Biochemist: The target is an Hpt domain-containing protein from Aminiphilus: MDDGHGENGPAAAVDVEELLSLCDDDGEMLDELLRAFAEDEPRLYGALERAFHAEDFESLAKNAHALKGVLAALAAIPGRDLALALERAGRNANLEEVRRIVPLLREELDRVSRALHVLEGALPHDTSA

The starting design is a 63-residue minibinder: SDDDDVFDDFDSLLDIMEKIEELEEELREGGDDDSEEIAREIDIYKEAFRRRLREILRARRRR

Predicted structure:
């Protein structure tokens, strides 16, 4: 119930407290998870976008499902919800919803990436290399 | 045009996430009544999530 100051905009792209809790102070685990996102996101979104342009809703739903899993692992709930909605739209062959959600998901994936970069930069070490 | 190249490594986390979501909904419905018990159950499933995630990441490292 504490209304604090957390209401300046939409929900955060990544619940960082939750993400750090899921990694349980294991910096190697966090680093591997961030690497997994950096590897999977462009491949999955790219395949999803190509499926969208080809009207291949089965492939689109599969890639959205995989993105949902990665985003769940990151405590990136807004993105996970968009991926779920897109998966469902693809399973229903609902082109109108697919067309609406794909750009929203792109934007949200960018928000997630920026939040993860901020998290990495919060480590106060000189790892410039 | 290739084989199936959807990387679905995190699929096995989704059942655990569903249980967490059910508990989180229960927490919202119950207000403060059983909130400590529900929160503790959530922590238990988050521990399971964490363990499964570690297994997934270790398997990825081997590739």
């Amino acid at each position: 119930m504490d209304d604090g100051h957390g209401e300046n905009g939409p929900a955060a792209a990544v619940d960082v407290e939750e993400l750090l809790s899921l990694c349980d102070d294991d910096g190697e685990m966090l680093d591997e998870l961030l690497r997994a996102f950096a590897e999977d996101e462009p491949r999955l979104y790219g395949a999803l976008e190509r499926a969208f342009h080809a009207e291949d809703f089965e492939s689109l739903a599969k890639n959205a499902h995989a993105l949902k899993g990665v985003l769940a692992a990151l405590a990136a709930i807004p993105g996970r919800d968009l991926a779920l909605a897109l998966e469902r739209a693809g399973r229903n062959a609902n082109l109108e919803e697919v067309r609406r959600i794909v750009p929203l998901l792109r934007e949200e994936l960018d928000r997630v990436s920026r939040a993860l970069h901020v998290l990495e930069g919060a480590l106060p070490h000189d790892t410039s290399a | 045009s290739d084989d199936d190249d959807v990387f679905d490594d995190f699929d096995s986390l989704l059942d655990i996430m569903e249980k967490i979501e059910e508990l989180e909904e229960e927490l919202r419905e119950g207000g403060d009544d059983d909130s400590e018990e529900i929160a503790r159950e959530i922590d238990i499933y988050k521990e399971a999530f964490r363990r499964r995630l570690r297994e997934i990441l270790r398997a990825r490292r081997r590739r």

What does the site look like?

Structural biologist: Two binder helices cover a nonpolar patch formed by target L22, M29, L33, A36, G69, V70, A72 and A73, ringed by charged residues. All structures and outcomes here come from computation, not experiment.

Biochemist: Binder F10 rests on target A36, G69, V70 and A73, and binder L14 on H65, K68 and G69. Should I worry that F10Y with L14V might wreck binding?

Structural biologist: Binding is predicted to worsen. Y10 hydrogen-bonds to target D40 but leaves A36 and A73, while V14 loses G69. Reduced nonpolar packing from either substitution may be responsible.

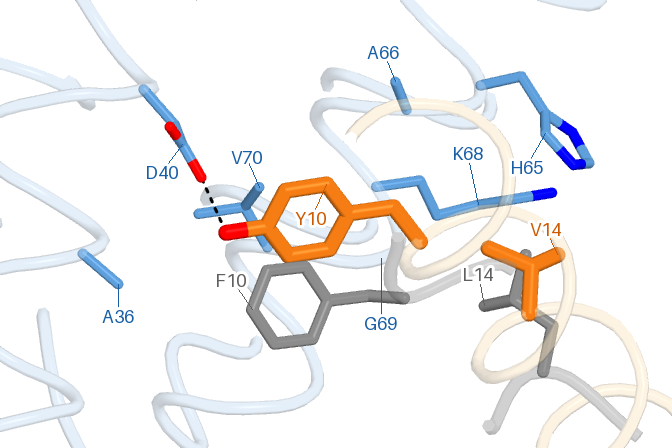
F10Y and L14V near target D40, H65 and G69, with old side chains gray, new ones orange and target residues blue. These views use one predicted model apiece and draw its polar contacts as dashes; the discussion ignores those that don't recur across predictions.

Biochemist: Binder F7 touches target R43, and binder E21 pairs with R80. Suppose F7Y and E21Y were present. Would this be a poorer binder?

Structural biologist: No, a better one is predicted, and both carry forward. Y7 only grazes the target, while Y21 lies against target I77, perhaps a better use of that position than the salt bridge.

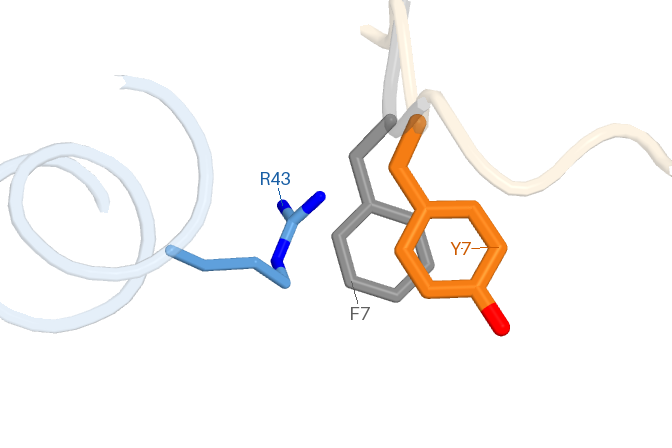
F7Y beside target R43.

Biochemist: Binder D8 now touches target A66, and F10 meets L33, A36, G69 and V70. Is D8E with F10Y an improvement over the best design so far?

Structural biologist: No, it's predicted to be on par, so neither stays. E8 has no stable contact, and Y10 trades target L33 and A36 for D40. Added packing by binder Y7 and M17 may compensate.

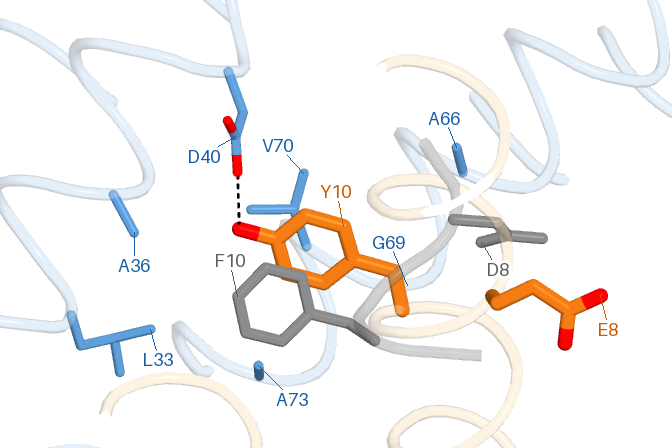
F10Y and D8E with target L33, A36, D40 and A66.

Biochemist: Binder L14 covers target K68 and G69; binder K46 pairs with target E18 and hydrogen-bonds to S21. If L14Q and K46Y were made, would binding suffer?

Structural biologist: Yes, severely, in the prediction. No reliable binding arrangement emerges, possibly because a nonpolar contact turns polar and a salt bridge disappears.

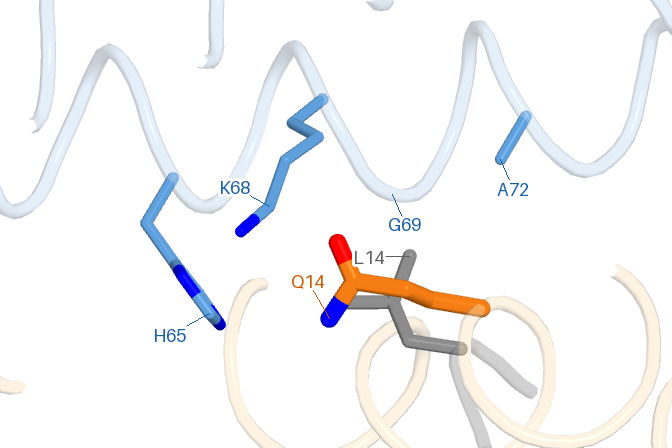
L14Q overlaid on the earlier design's pose, near target K68 and G69.

Biochemist: Binder K46 pairs with target E18, and binder R60 with E39 and D40. Is K46E with R60K an upgrade or a downgrade?

Structural biologist: A large predicted downgrade, with the binder's placement uncertain. Lysine preserves the charge at 60, but glutamate at 46 probably repels target E18.

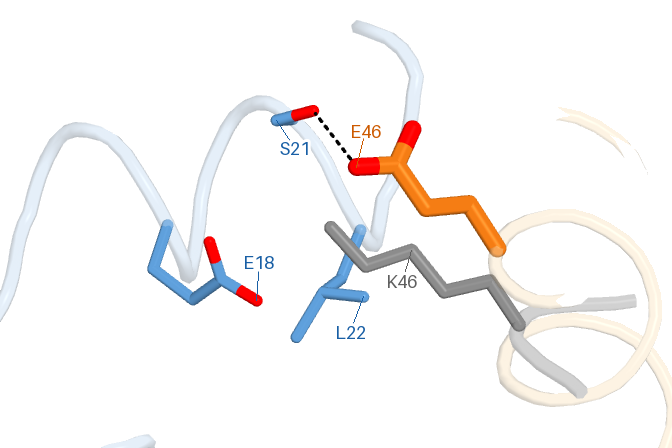
K46E with target E18, S21 and L22.

Biochemist: Binder L14, M17, Y21 and L57 touch target K68 and G69, L22, I77 and E32, respectively. Would L14V, M17L, Y21M and L57F hurt the grip?

Structural biologist: Yes, modelled binding weakens. L17 adds target A72, F57 adds L33 and M21 keeps I77, but V14 makes scant contact and binder F10 loses L33. Those losses may outweigh the gains.

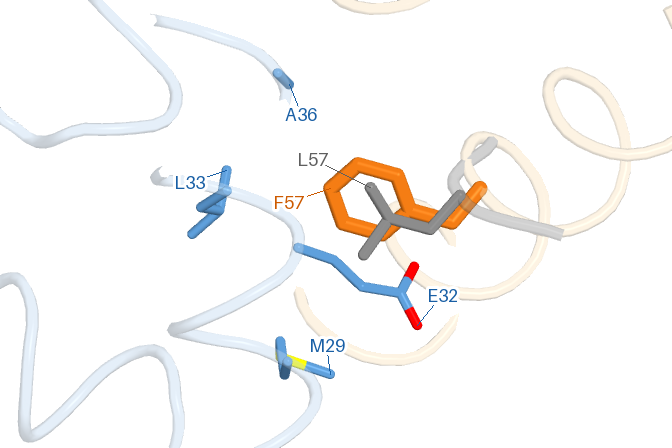
L57F beside target E32 and L33.

Biochemist: Binder L13 grazes target A73, and binder E24 sits near the similarly charged target E18. I'm worried about L13W with E24Y. Should I be?

Structural biologist: Yes, binding is predicted to worsen greatly. Tryptophan may be too bulky there, but there is no dependable structure to check.

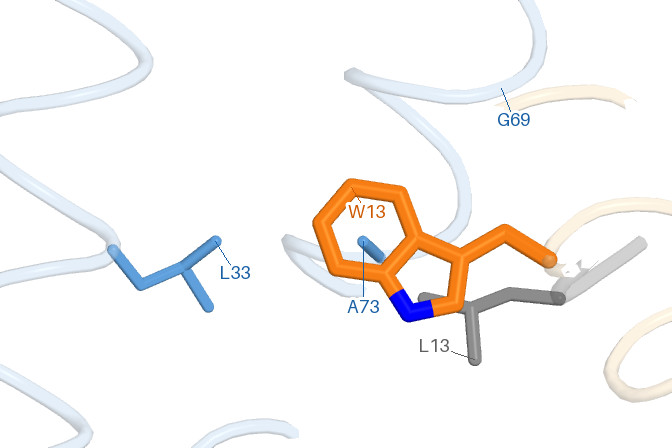
L13W near target L33, G69 and A73.

Biochemist: Binder M17 touches target L22, while R60 meets A36, E39 and D40. Suppose M17G and R60H were present. A poorer binder?

Structural biologist: Yes, a far poorer one is expected, with no convincing fit. Glycine removes packing and may loosen the helix, while short, mostly neutral histidine probably cannot maintain the salt bridges.

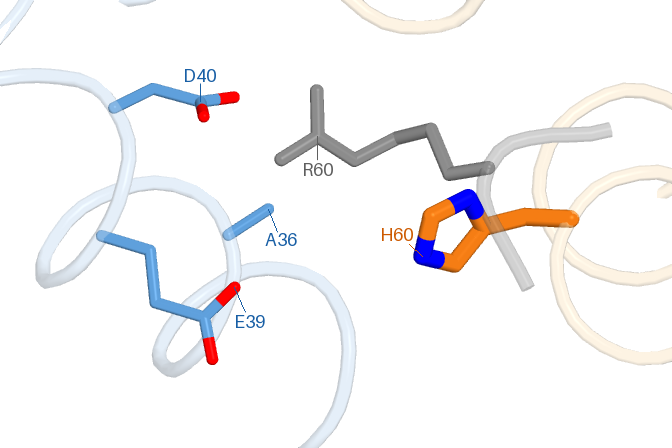
R60H with target A36, E39 and D40.

Biochemist: Binder D11 hydrogen-bonds to target H65 and M17 touches L22; binder E29 and I56 lack stable target contacts. Is the variant with D11V, M17L, E29V and I56T an improvement?

Structural biologist: Yes, a predicted improvement, and all four carry forward. V11 sits against target H65 and A66, and L17 spans L22, A72 and A73; the other two stay off the interface. Binder Y21 gains a hydrogen bond to target A72's backbone, and binder I20 reaches L22. Broader nonpolar packing probably helps, though no substitution can be credited alone.

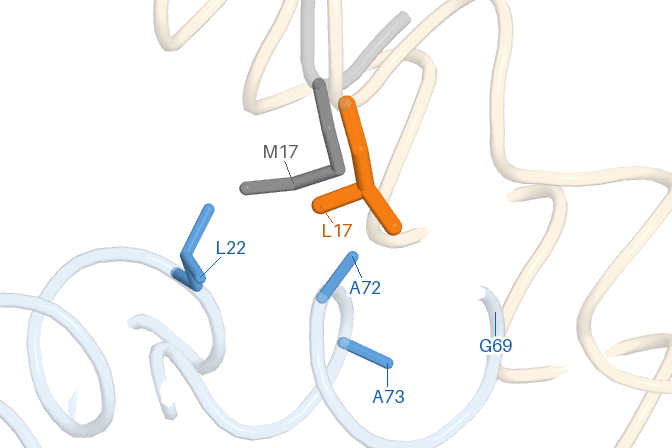
M17L among target L22, A72 and A73.

Biochemist: Binder F10 and L17 cover the nonpolar patch, Y21 meets target A72 and I77, and K46 pairs with target E18. With F10P, L17Y, Y21Q and K46V, would binding suffer?

Structural biologist: Yes, predicted binding falls steeply, leaving no trustworthy arrangement. Proline may disrupt the first helix, while the others alter packing and remove a positive charge.

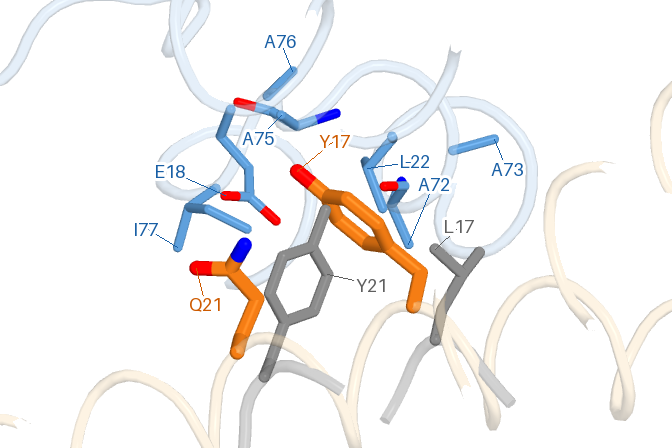
L17Y and Y21Q overlaid on the earlier design's pose, near target L22, A72 and I77.

Biochemist: Binder F10 touches target L33, A36, G69, V70 and A73; binder E25 has no lasting contact. Is F10Y with E25A an upgrade or a downgrade?

Structural biologist: A large computed downgrade. Y10 hydrogen-bonds to target D40 but gives up L33, A36 and A73, suggesting that the hydroxyl draws the ring partly off the patch.

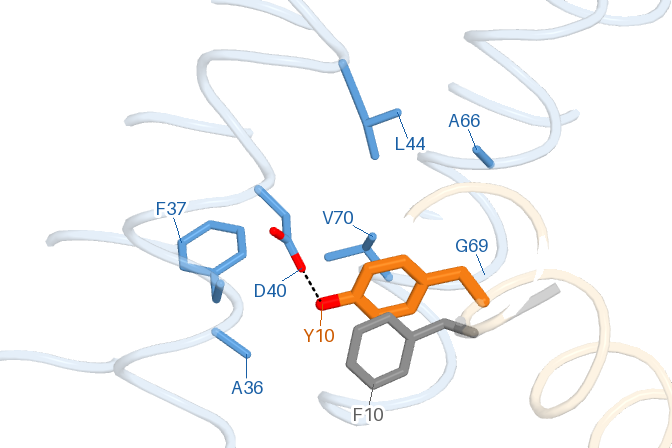
F10Y with target A36, D40, G69 and V70.

Biochemist: Binder Y7 and V11 share target A66, F49 touches L22, and R54 pairs with D26. Would Y7W, V11Q, F49L and R54I hurt the grip?

Structural biologist: Yes, modelled binding weakens sharply, and the placement is unreliable. Altered packing and a lost salt bridge are plausible causes, but inseparable here.

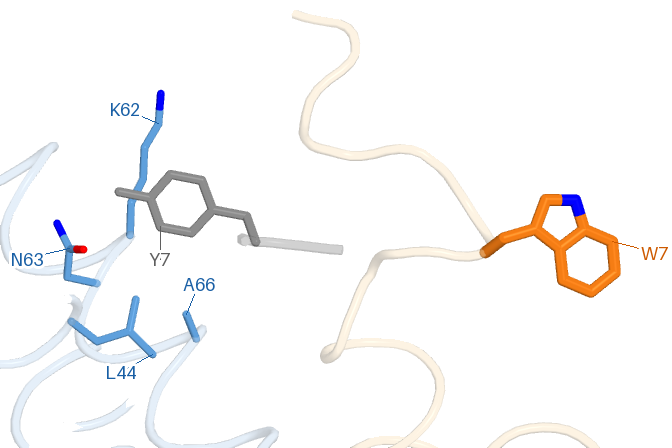
Y7W overlaid on the earlier design's pose, near target K62 and A66.

Biochemist: Binder Y7 touches target K62 and A66, and L14 covers K68 and G69. Binder E18 and R54 pair with target R80 and D26. Should Y7M, L14E, E18Q and R54V worry me?

Structural biologist: Yes, far worse binding is predicted, with no clear docking position. Removing two salt bridges while charging a packing position is probably costly.

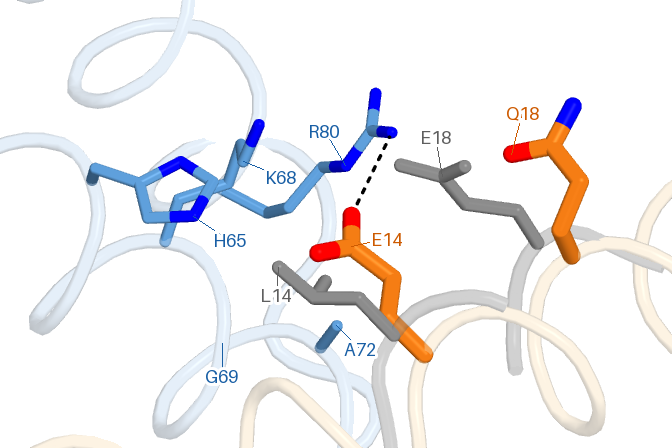
Binder L14E and E18Q with target K68, G69 and R80.

Biochemist: Binder D8 now lacks a stable contact, while Y21 touches target E18, A72 and I77. Suppose D8E and Y21L were present. Would the binder be poorer?

Structural biologist: Yes, much poorer, by prediction. E8 merely brushes target H65 and L21 skims I77, while binder L17 and I20 lose L22. The tyrosine's ring and hydrogen bond may steady that whole region.

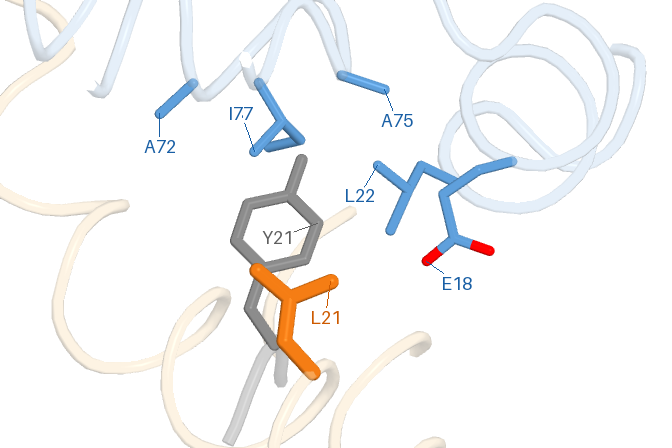
Y21L near target E18, A72 and I77.

Biochemist: Binder F10 sits on the nonpolar patch, and binder R51 has no regular target partner. Is F10Y with R51A an improvement?

Structural biologist: No, a large predicted step backward. Y10 again exchanges target L33, A36 and A73 for D40. That implicates tyrosine, although its neutral result alongside D8E suggests the cost depends on the surrounding sequence.

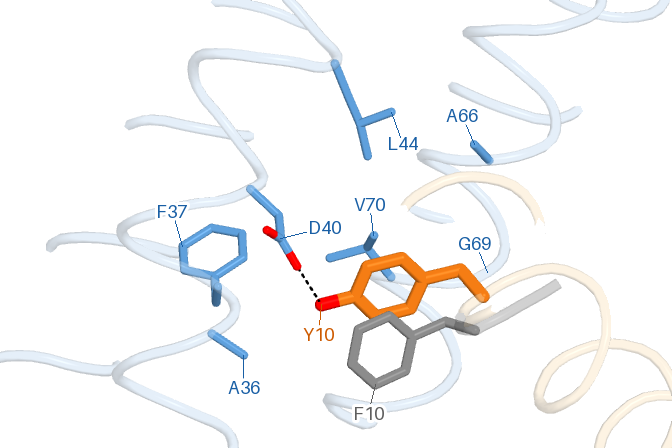
F10Y beside target A36, D40 and V70.

Biochemist: Binder V6 grazes target R43, F10 covers the patch, E24 is near target E18, and L57 touches E32. With V6K, F10A, E24R and L57I, would binding suffer?

Structural biologist: Yes, it's expected to suffer badly, and no credible complex emerges. Losing the phenyl ring is a likely contributor, though four substitutions come together.

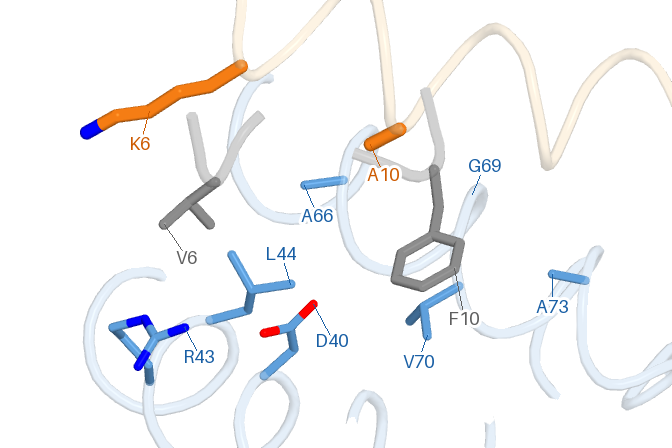
F10A and V6K overlaid on the earlier design's pose, near target R43, G69 and V70.

Biochemist: Which design is best overall?

Structural biologist: The one carrying F7Y, D11V, M17L, E21Y, E29V and I56T, with a confidently modelled interface and far better predicted binding than the start: SDDDDVYDDFVSLLDILEKIYELEEELRVGGDDDSEEIAREIDIYKEAFRRRLRETLRARRRR

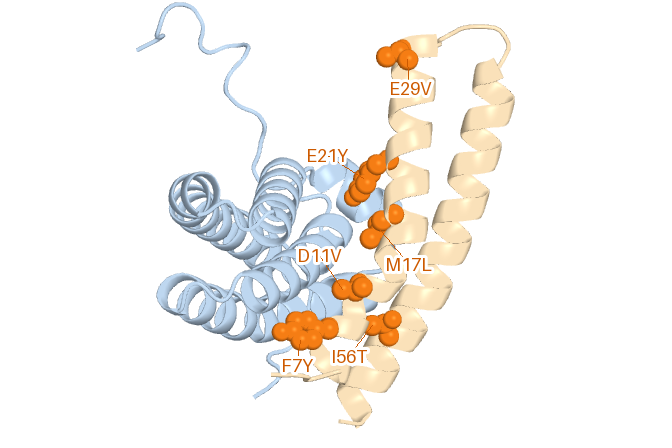
The final complex, with the target pale blue, the binder pale orange and side chains that differ from the start as orange spheres.

Biochemist: What does this target want from a binder?

Structural biologist: The predictions favor nonpolar packing along the binder's first helix: phenylalanine at 10, valine at 11, and leucines at 14 and 17. Tyrosine at 21 adds a ring against target I77 and a hydrogen bond to A72's backbone. On the second helix, binder F49 and L53 cover target L22, M29 and L33, while positive K46, R54, R60 and R61 meet the target's acidic rim.

They disfavor variants that shrink or add polarity at binder 10 or 14, replace Y21, add bulk at 13, or strip positive charge from 46, 54 or 60. Because every variant combines substitutions, each single-position preference remains an inference.